Editing an antibody against a Brevibacillus helix-turn-helix protein

Our target is a helix-turn-helix domain-containing protein from Brevibacillus, or possibly one domain of it. Here is its sequence: MNLLTLVKRAQNNDESAMVEIIERFEPKIRKSLKFTDIGVRDDIHQEIIFRMIKAVKSYKLPKKSN

The binder is an antibody Fv, a pair of heavy-chain and light-chain variable domains, and it starts as: VH: EVQLVESGGGLVQPGGSLRLSCAASGYTSNNYYIHWVRQAPGKGLEWIGGIDLTDRNTIFSPKFKGRFTISADTSKNTAYLQMNSLRAEDTAVYYCARSGYLPSFIYWGQGTLVTVSS VL: DIQMTQSPSSLSASVGDRVTITCRASSSVDMFRLHWYQQKPGKAPKLLIYSTRIPASGVPSRFSGSRSGTDFTLTISSLQPEDFATYYCQQGEDDNGPVTFGQGTKVEIK

The two are predicted to dock like this:
Amino acid sequence: MNLLTLVKRAQNNDESAMVEIIERFEPKIRKSLKFTDIGVRDDIHQEIIFRMIKAVKSYKLPKKSN
Amino acid sequence: EVQLVESGGGLVQPGGSLRLSCAASGYTSNNYYIHWVRQAPGKGLEWIGGIDLTDRNTIFSPKFKGRFTISADTSKNTAYLQMNSLRAEDTAVYYCARSGYLPSFIYWGQGTLVTVSS
Amino acid sequence: DIQMTQSPSSLSASVGDRVTITCRASSSVDMFRLHWYQQKPGKAPKLLIYSTRIPASGVPSRFSGSRSGTDFTLTISSLQPEDFATYYCQQGEDDNGPVTFGQGTKVEIK
Repeated sequence: MNLLTLVKRAQNNDESAMVEIIERFEPKIRKSLKFTDIGVRDDIHQEIIFRMIKAVKSYKLPKKSN
Repeated sequence: EVQLVESGGGLVQPGGSLRLSCAASGYTSNNYYIHWVRQAPGKGLEWIGGIDLTDRNTIFSPKFKGRFTISADTSKNTAYLQMNSLRAEDTAVYYCARSGYLPSFIYWGQGTLVTVSS
Repeated sequence: DIQMTQSPSSLSASVGDRVTITCRASSSVDMFRLHWYQQKPGKAPKLLIYSTRIPASGVPSRFSGSRSGTDFTLTISSLQPEDFATYYCQQGEDDNGPVTFGQGTKVEIK
């Protein structure tokens, strides 16, 4: 399923769509956190998850797919 | 390193008052809540409430509204729990904990014991 | 108010056993806002699993979490001596709270 379709579903309170969006980015998130101090890594990770959820909810979808 | 240090616990008589302090240090985030969680001897965790140190916005468990209040001194990065009209059932270890946005409690203090006894 | 009911309240198990602890929500809970804690006697709770499935830093791979409907599950695949503790689930209704803990599950050595 493409990302825009997932975002549309997540904006309509489909929790499984939101979970799939976050999980698609998790490997990149984990890689970017690799060199952060372990004492704050979980805090930063949770902030990223929160901000992604807010960004998905606020994303302005294209009016037409063409 | 993030640290939370509670202080102000002790022995107090029923009907008395006590103010607990939670001093936070070790990070520069401006958007976090300090929460109070208590645990009576041999019992589970009870959330009391939380306060955003940046704007002093508070949220409370409905169970604790009235007798307990939460405040903060942003310049000292410190949250307070004011407890009034204390009863024996308020005897507990009182923890402060920091939450982010999900909210989960990553950082905890070591707790301060409050004993309400004649 | 959302209530979190843990089961069992206590259990006895041997090293190497598979242990399952369940936390049932009284109404729908966002799986990103459901978390698990481990607490040993005389110590503050320690975050174990956050957002249902994500292990906190340093948490061994034997700990995992899952959801089925309103039931959230913590699993310890092979219990170790250091895992004898009390476990709590916790949910948040909003970004800052309100927050509710389950009543706890004590895991004891058999």

The site is mostly helical. On the target, Met18, Val19, Ile22, Ile49, Phe50 and Ile53 offer nonpolar surface, alongside polar His45 and Gln46 and acidic residues such as Glu15, Glu23, Glu26, Asp42 and Asp43. A short loop adds Ile38, Gly39 and Val40. Numbering runs sequentially along each chain, without an antibody scheme.

Every structure and outcome here reflects how a prediction model sees the interface; none comes from an experiment. Each design is made from the best one so far, which we call the template, and is compared with it.

1. We begin with light-chain Asp95Asn, in CDR-L3. The aspartate rests against target Phe50 and forms a salt bridge with target Lys54. The design ranks about level with the template, which stays. Asparagine, similar in shape but uncharged, holds no consistent contact, so the salt bridge seems to contribute little here.

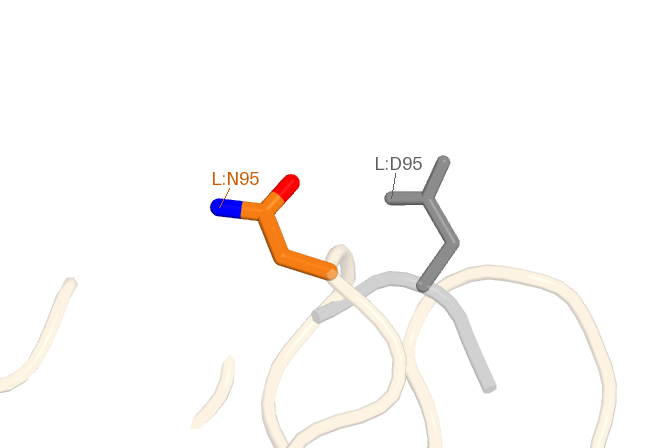
Light-chain Asp95Asn, with the old side chain gray and the new one orange; target residues, blue in close-ups, are too distant to appear here. Each close-up shows one of several predicted models, with close polar atoms joined by dashes; the text goes by what most predictions agree on, which may be fewer bonds.

2. Now take light-chain Phe32Tyr, in CDR-L1. The phenylalanine lies against target Met18, Val19, Ile22, Ile49 and Ile53. Predicted binding is weaker, and we keep phenylalanine. The variant cannot be placed reliably on the target. Tyrosine adds only a hydroxyl, which may be costly to bury among side chains that offer it no good hydrogen bond.

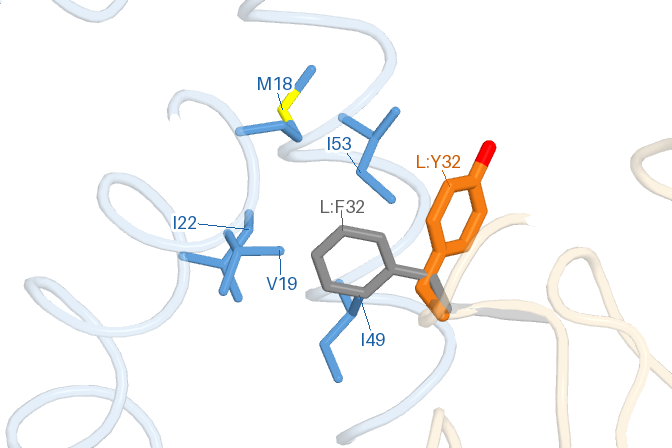
Light-chain Phe32Tyr, with target Met18, Val19, Ile22, Ile49 and Ile53.

3. Light-chain Phe32Ile offers those same five target residues a branched aliphatic side chain in place of the ring. This design ranks worse and is set aside. Its pose is uncertain, so we have no new contacts to read, but the result suggests that being hydrophobic is not enough here.

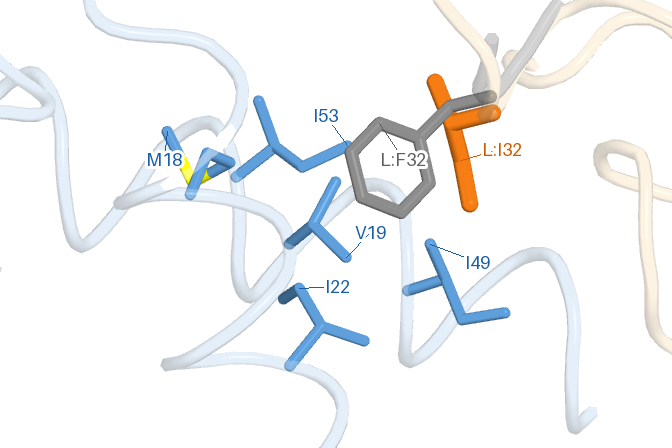
Light-chain Phe32Ile, with target Met18, Val19, Ile22, Ile49 and Ile53.

4. Light-chain Tyr50Asn takes us into the framework, where the tyrosine leans on target Asp42 and Gln46 and hydrogen-bonds to His45. Predicted affinity is far lower, so tyrosine stays. No trustworthy pose emerges. Asparagine can form hydrogen bonds, but it probably lacks the reach and broad surface of the ring.

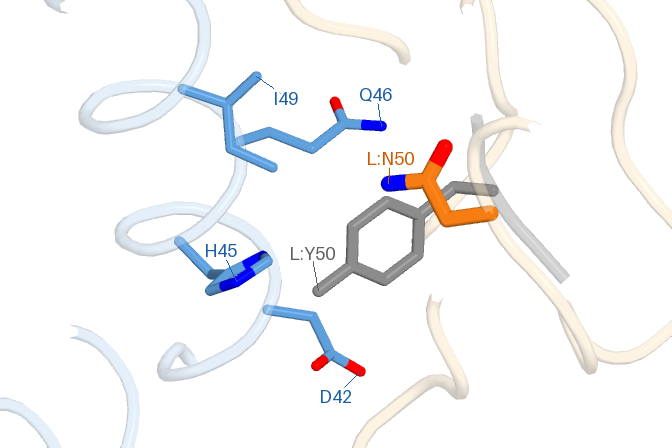
Light-chain Tyr50Asn beside target Asp42, His45, Gln46 and Ile49.

5. Consider light-chain Asp30Ser, in CDR-L1, where the aspartate sits close to target Glu15. Predicted binding is much stronger, and this design becomes the template. Serine hydrogen-bonds to Glu15, while heavy-chain Ile106 loses its contact with target Asp42. The likely benefit is that two negative charges no longer face each other, though this edit alone cannot separate that from the new bond.

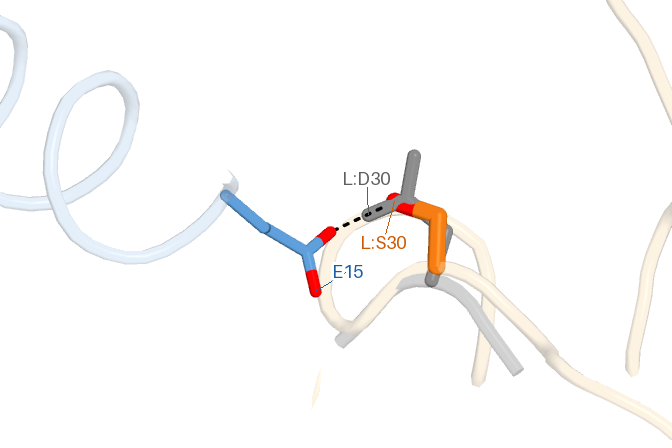
Light-chain Asp30Ser beside target Glu15.

6. In CDR-H3, heavy-chain Ser104Gly changes a residue that hydrogen-bonds to target Gln46. By the score the design is far inferior, and serine remains. The complex cannot be modelled with confidence. Glycine removes the hydroxyl and frees the backbone, and either change could unsettle this loop.

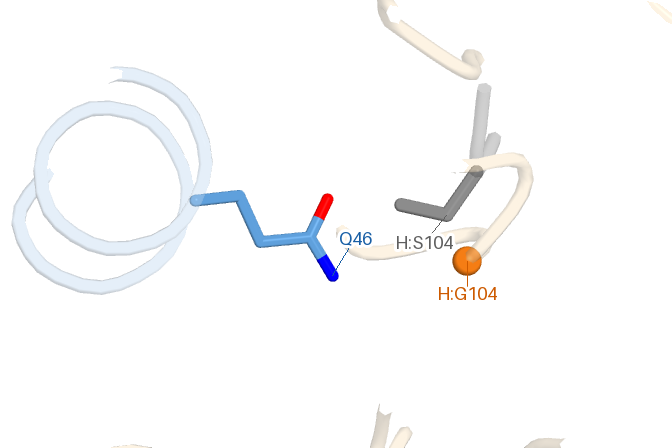
Heavy-chain Ser104Gly beside target Gln46.

7. Light-chain Ser30Ile replaces the serine that now hydrogen-bonds to target Glu15. Predicted affinity is about the same, so the template keeps serine. Isoleucine only grazes Glu15, and heavy-chain Ile106 regains its contact with target Asp42. Since a side chain with no hydroxyl does about as well, the earlier gain probably comes mainly from removing the negative charge.

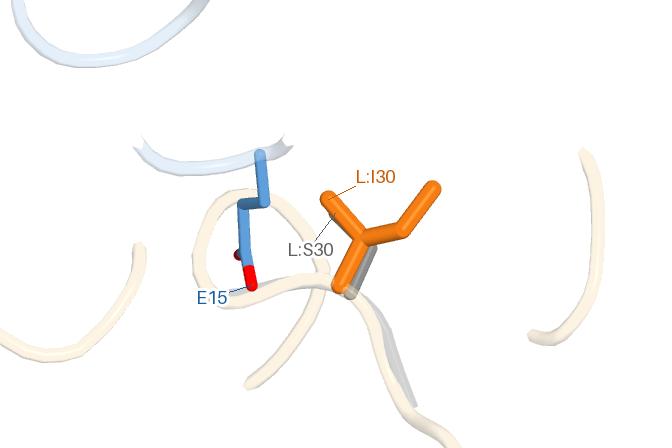
Light-chain Ser30Ile beside target Glu15.

8. Next is light-chain Tyr50Gln. In the current template, the tyrosine touches target Asp42, His45 and Gln46, with a hydrogen bond to His45. The design ranks far worse and is dropped. There is no dependable pose to inspect. Glutamine reaches farther than asparagine, but extra length in a polar side chain apparently cannot stand in for tyrosine.

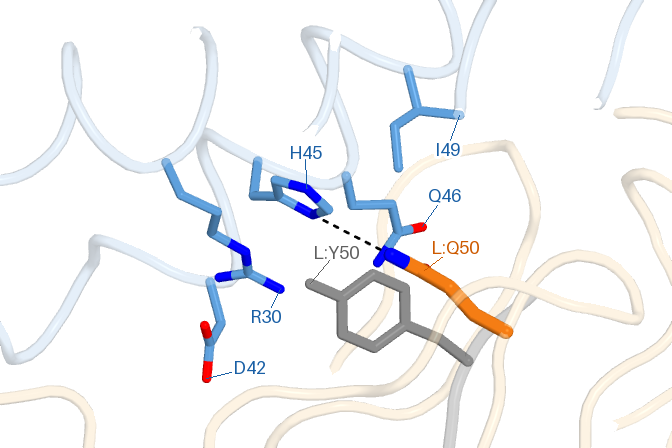
Light-chain Tyr50Gln, with target Arg30, Asp42, His45, Gln46 and Ile49.

9. With light-chain Phe32Leu we return to the ring that meets target Met18, Val19, Ile22, Ile49 and Ile53, and in this template Glu15 too. Predicted binding is much weaker, so phenylalanine stays. The placement of the variant is unresolved. Taken with tyrosine and isoleucine, leucine suggests that this patch prefers a side chain that is flat, aromatic and wholly nonpolar.

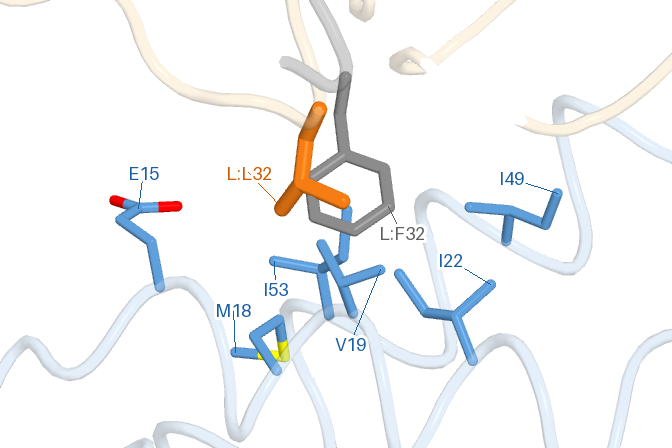
Light-chain Phe32Leu, with target Glu15, Met18, Val19, Ile22, Ile49 and Ile53.

10. Heavy-chain Tyr101Ile alters a CDR-H3 residue that lies against target Phe50. The result is far inferior by the score, and we retain tyrosine. Isoleucine still touches Phe50, but neighbouring heavy-chain Leu102 no longer does, while heavy-chain Ile106 picks up target Asp42. Perhaps the ring both covers Phe50 better and positions its neighbour, though these modest shifts do not fully explain so large a drop.

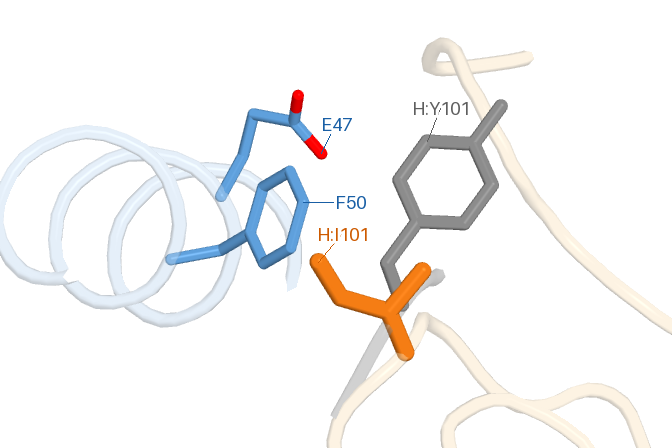
Heavy-chain Tyr101Ile beside target Glu47 and Phe50.

11. Turn to CDR-L2 and light-chain Ile54Trp. The isoleucine contacts target His45. Predicted affinity is higher, and we have a new template. Tryptophan keeps His45 and also reaches target Ile22 and Ile49, so its larger ring plausibly helps by covering more nonpolar surface. Elsewhere, light-chain Arg53 gains target Val19, light-chain Phe32 loses target Ile49, and light-chain Ser57 loses target Ile38. Heavy-chain Glu1 also comes near the like charge of target Asp37.

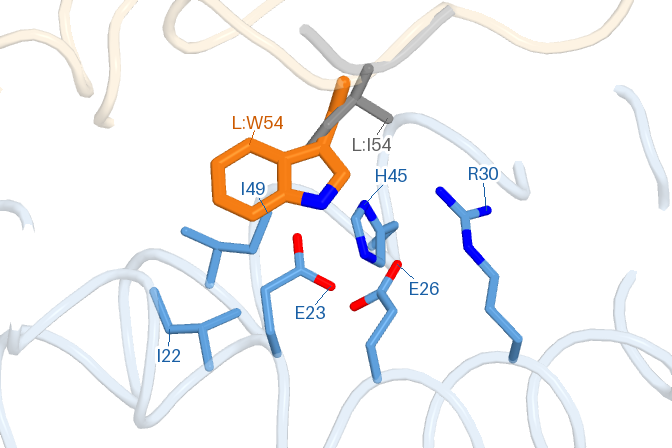
Light-chain Ile54Trp, with target Ile22, Glu23, Glu26, Arg30, His45 and Ile49.

12. Back in CDR-L1 we have light-chain Met31Phe. The methionine lies along target Glu15 and Val19, and its backbone hydrogen-bonds to Glu15. The design ranks better and takes over as the template. Phenylalanine makes the same contacts, but light-chain Trp54 gains a hydrogen bond to target Glu26. The side effects of the previous edit also reverse: light-chain Phe32 and Ser57 recover their contacts, light-chain Arg53 leaves target Val19, and heavy-chain Glu1 is no longer near target Asp37. The stiffer ring may help by subtly reseating the antibody.

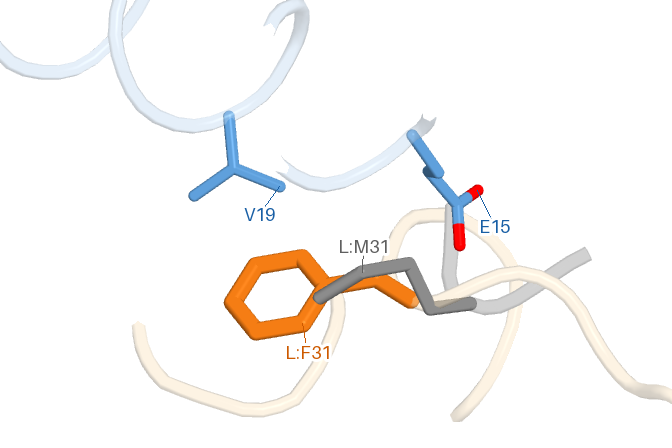
Light-chain Met31Phe beside target Glu15 and Val19.

13. Heavy-chain Ser104Thr adds a methyl group to the serine that hydrogen-bonds to target Gln46. Predicted binding is weaker, and the template is unchanged. Threonine keeps the bond and presses against Gln46, while heavy-chain Ile106 loses its own contact with that residue. Recalling glycine, we can infer that this position favors a hydroxyl with little extra bulk.

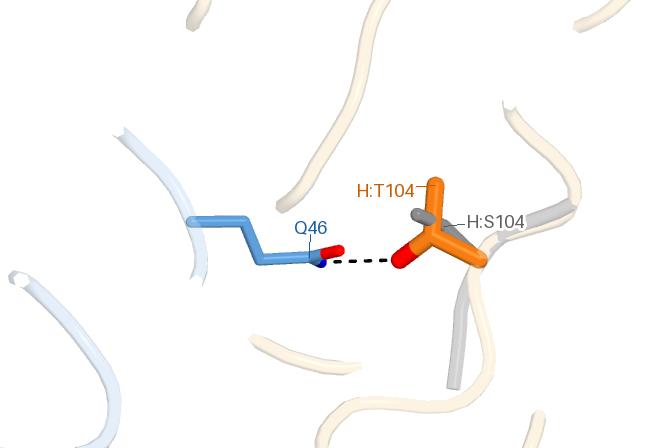
Heavy-chain Ser104Thr beside target Gln46.

14. Light-chain Tyr50Phe takes the hydroxyl from the ring that touches target Asp42, His45 and Gln46 and hydrogen-bonds to His45. Predicted affinity is much lower, so we keep tyrosine. Phenylalanine contacts target His45, Gln46 and Ile49, without the hydrogen bond. Light-chain Trp54 loses both its bond to target Glu26 and its contact with His45, and light-chain Ser57 loses target Ile38, although the backbone of light-chain Pro55 gains a bond to target Arg30. Given the asparagine and glutamine results, ring and hydroxyl seem to be needed together.

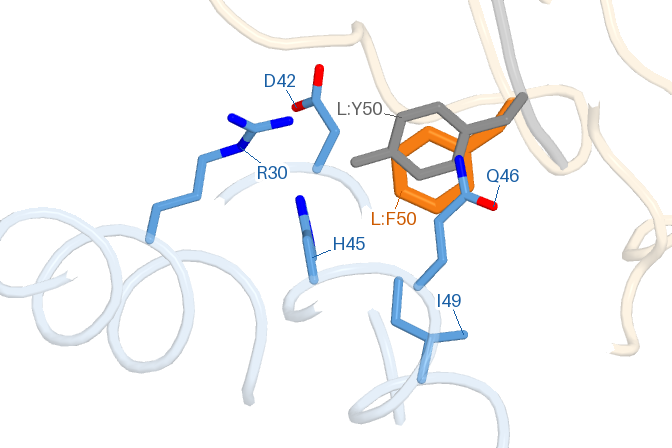
Light-chain Tyr50Phe, with target Arg30, Asp42, His45, Gln46 and Ile49.

15. Light-chain Trp54Ile restores the starting residue, now with light-chain Phe31 present. The tryptophan touches target Ile22, Glu26, His45 and Ile49, and hydrogen-bonds to Glu26. This design ranks far worse, and tryptophan stays. Isoleucine reaches only His45, and light-chain Asp95 loses target Phe50 and Lys54. Those last contacts seemed dispensable in the first design, so the missing indole surface and hydrogen bond are the likelier cause.

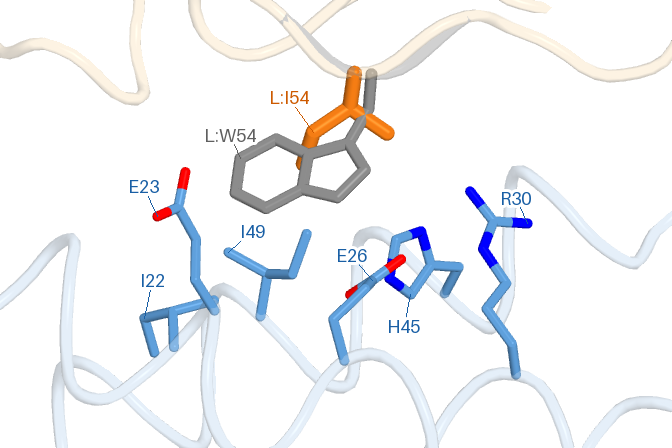
Light-chain Trp54Ile, with target Ile22, Glu23, Glu26, Arg30, His45 and Ile49.

16. Light-chain Pro55Val changes a CDR-L2 proline that just brushes target Arg30. Predicted binding is essentially unchanged, and proline remains. Valine finds no lasting partner on the target, which suggests that this side chain has little part in the interface.

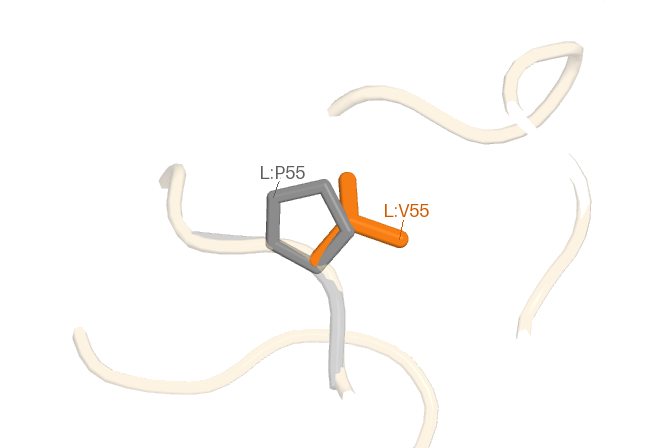
Light-chain Pro55Val, with no target residue near enough to be drawn.

The best design overall is the twelfth, which carries light-chain Asp30Ser, Met31Phe and Ile54Trp. It ranks far better than the start, and its interface is predicted with confidence. Its sequence is: VH: EVQLVESGGGLVQPGGSLRLSCAASGYTSNNYYIHWVRQAPGKGLEWIGGIDLTDRNTIFSPKFKGRFTISADTSKNTAYLQMNSLRAEDTAVYYCARSGYLPSFIYWGQGTLVTVSS VL: DIQMTQSPSSLSASVGDRVTITCRASSSVSFFRLHWYQQKPGKAPKLLIYSTRWPASGVPSRFSGSRSGTDFTLTISSLQPEDFATYYCQQGEDDNGPVTFGQGTKVEIK

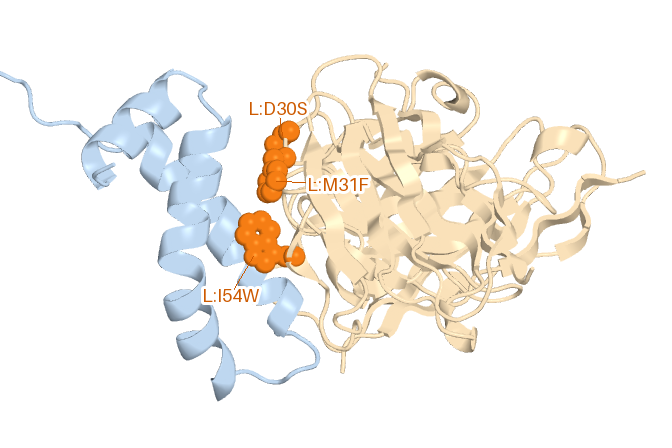
The final complex, with the target pale blue, the binder pale orange and the side chains that differ from the start as orange spheres.

So what does this target want from a binder? The predictions favor aromatic side chains, each suited to its surroundings. Light-chain Phe32 supplies a plain ring for the nonpolar patch around target Val19, Ile22 and Ile49. Light-chain Tyr50 brings both a ring and a hydroxyl to target His45. Light-chain Trp54 spans target Ile22, His45 and Ile49 while bonding to Glu26. Phenylalanine is preferred to methionine at light-chain position 31, and tyrosine to isoleucine at heavy-chain position 101, against target Phe50.

Among the polar contacts, the predictions favor a small serine at heavy-chain position 104, facing target Gln46, and an uncharged residue at light-chain position 30, beside target Glu15. Light-chain positions 55 and 95 each tolerate the one substitution tried. The modelled salt bridges from light-chain Arg53 and Arg67 to target Glu23 and Glu15 persist, though no edit tests them.

For stronger predicted binding, avoid a negative charge next to target Glu15, keep the aromatic rings, and treat small changes with care: adding a hydroxyl at light-chain position 32, removing one at light-chain position 50, or adding a methyl at heavy-chain position 104 is each enough to lower predicted affinity.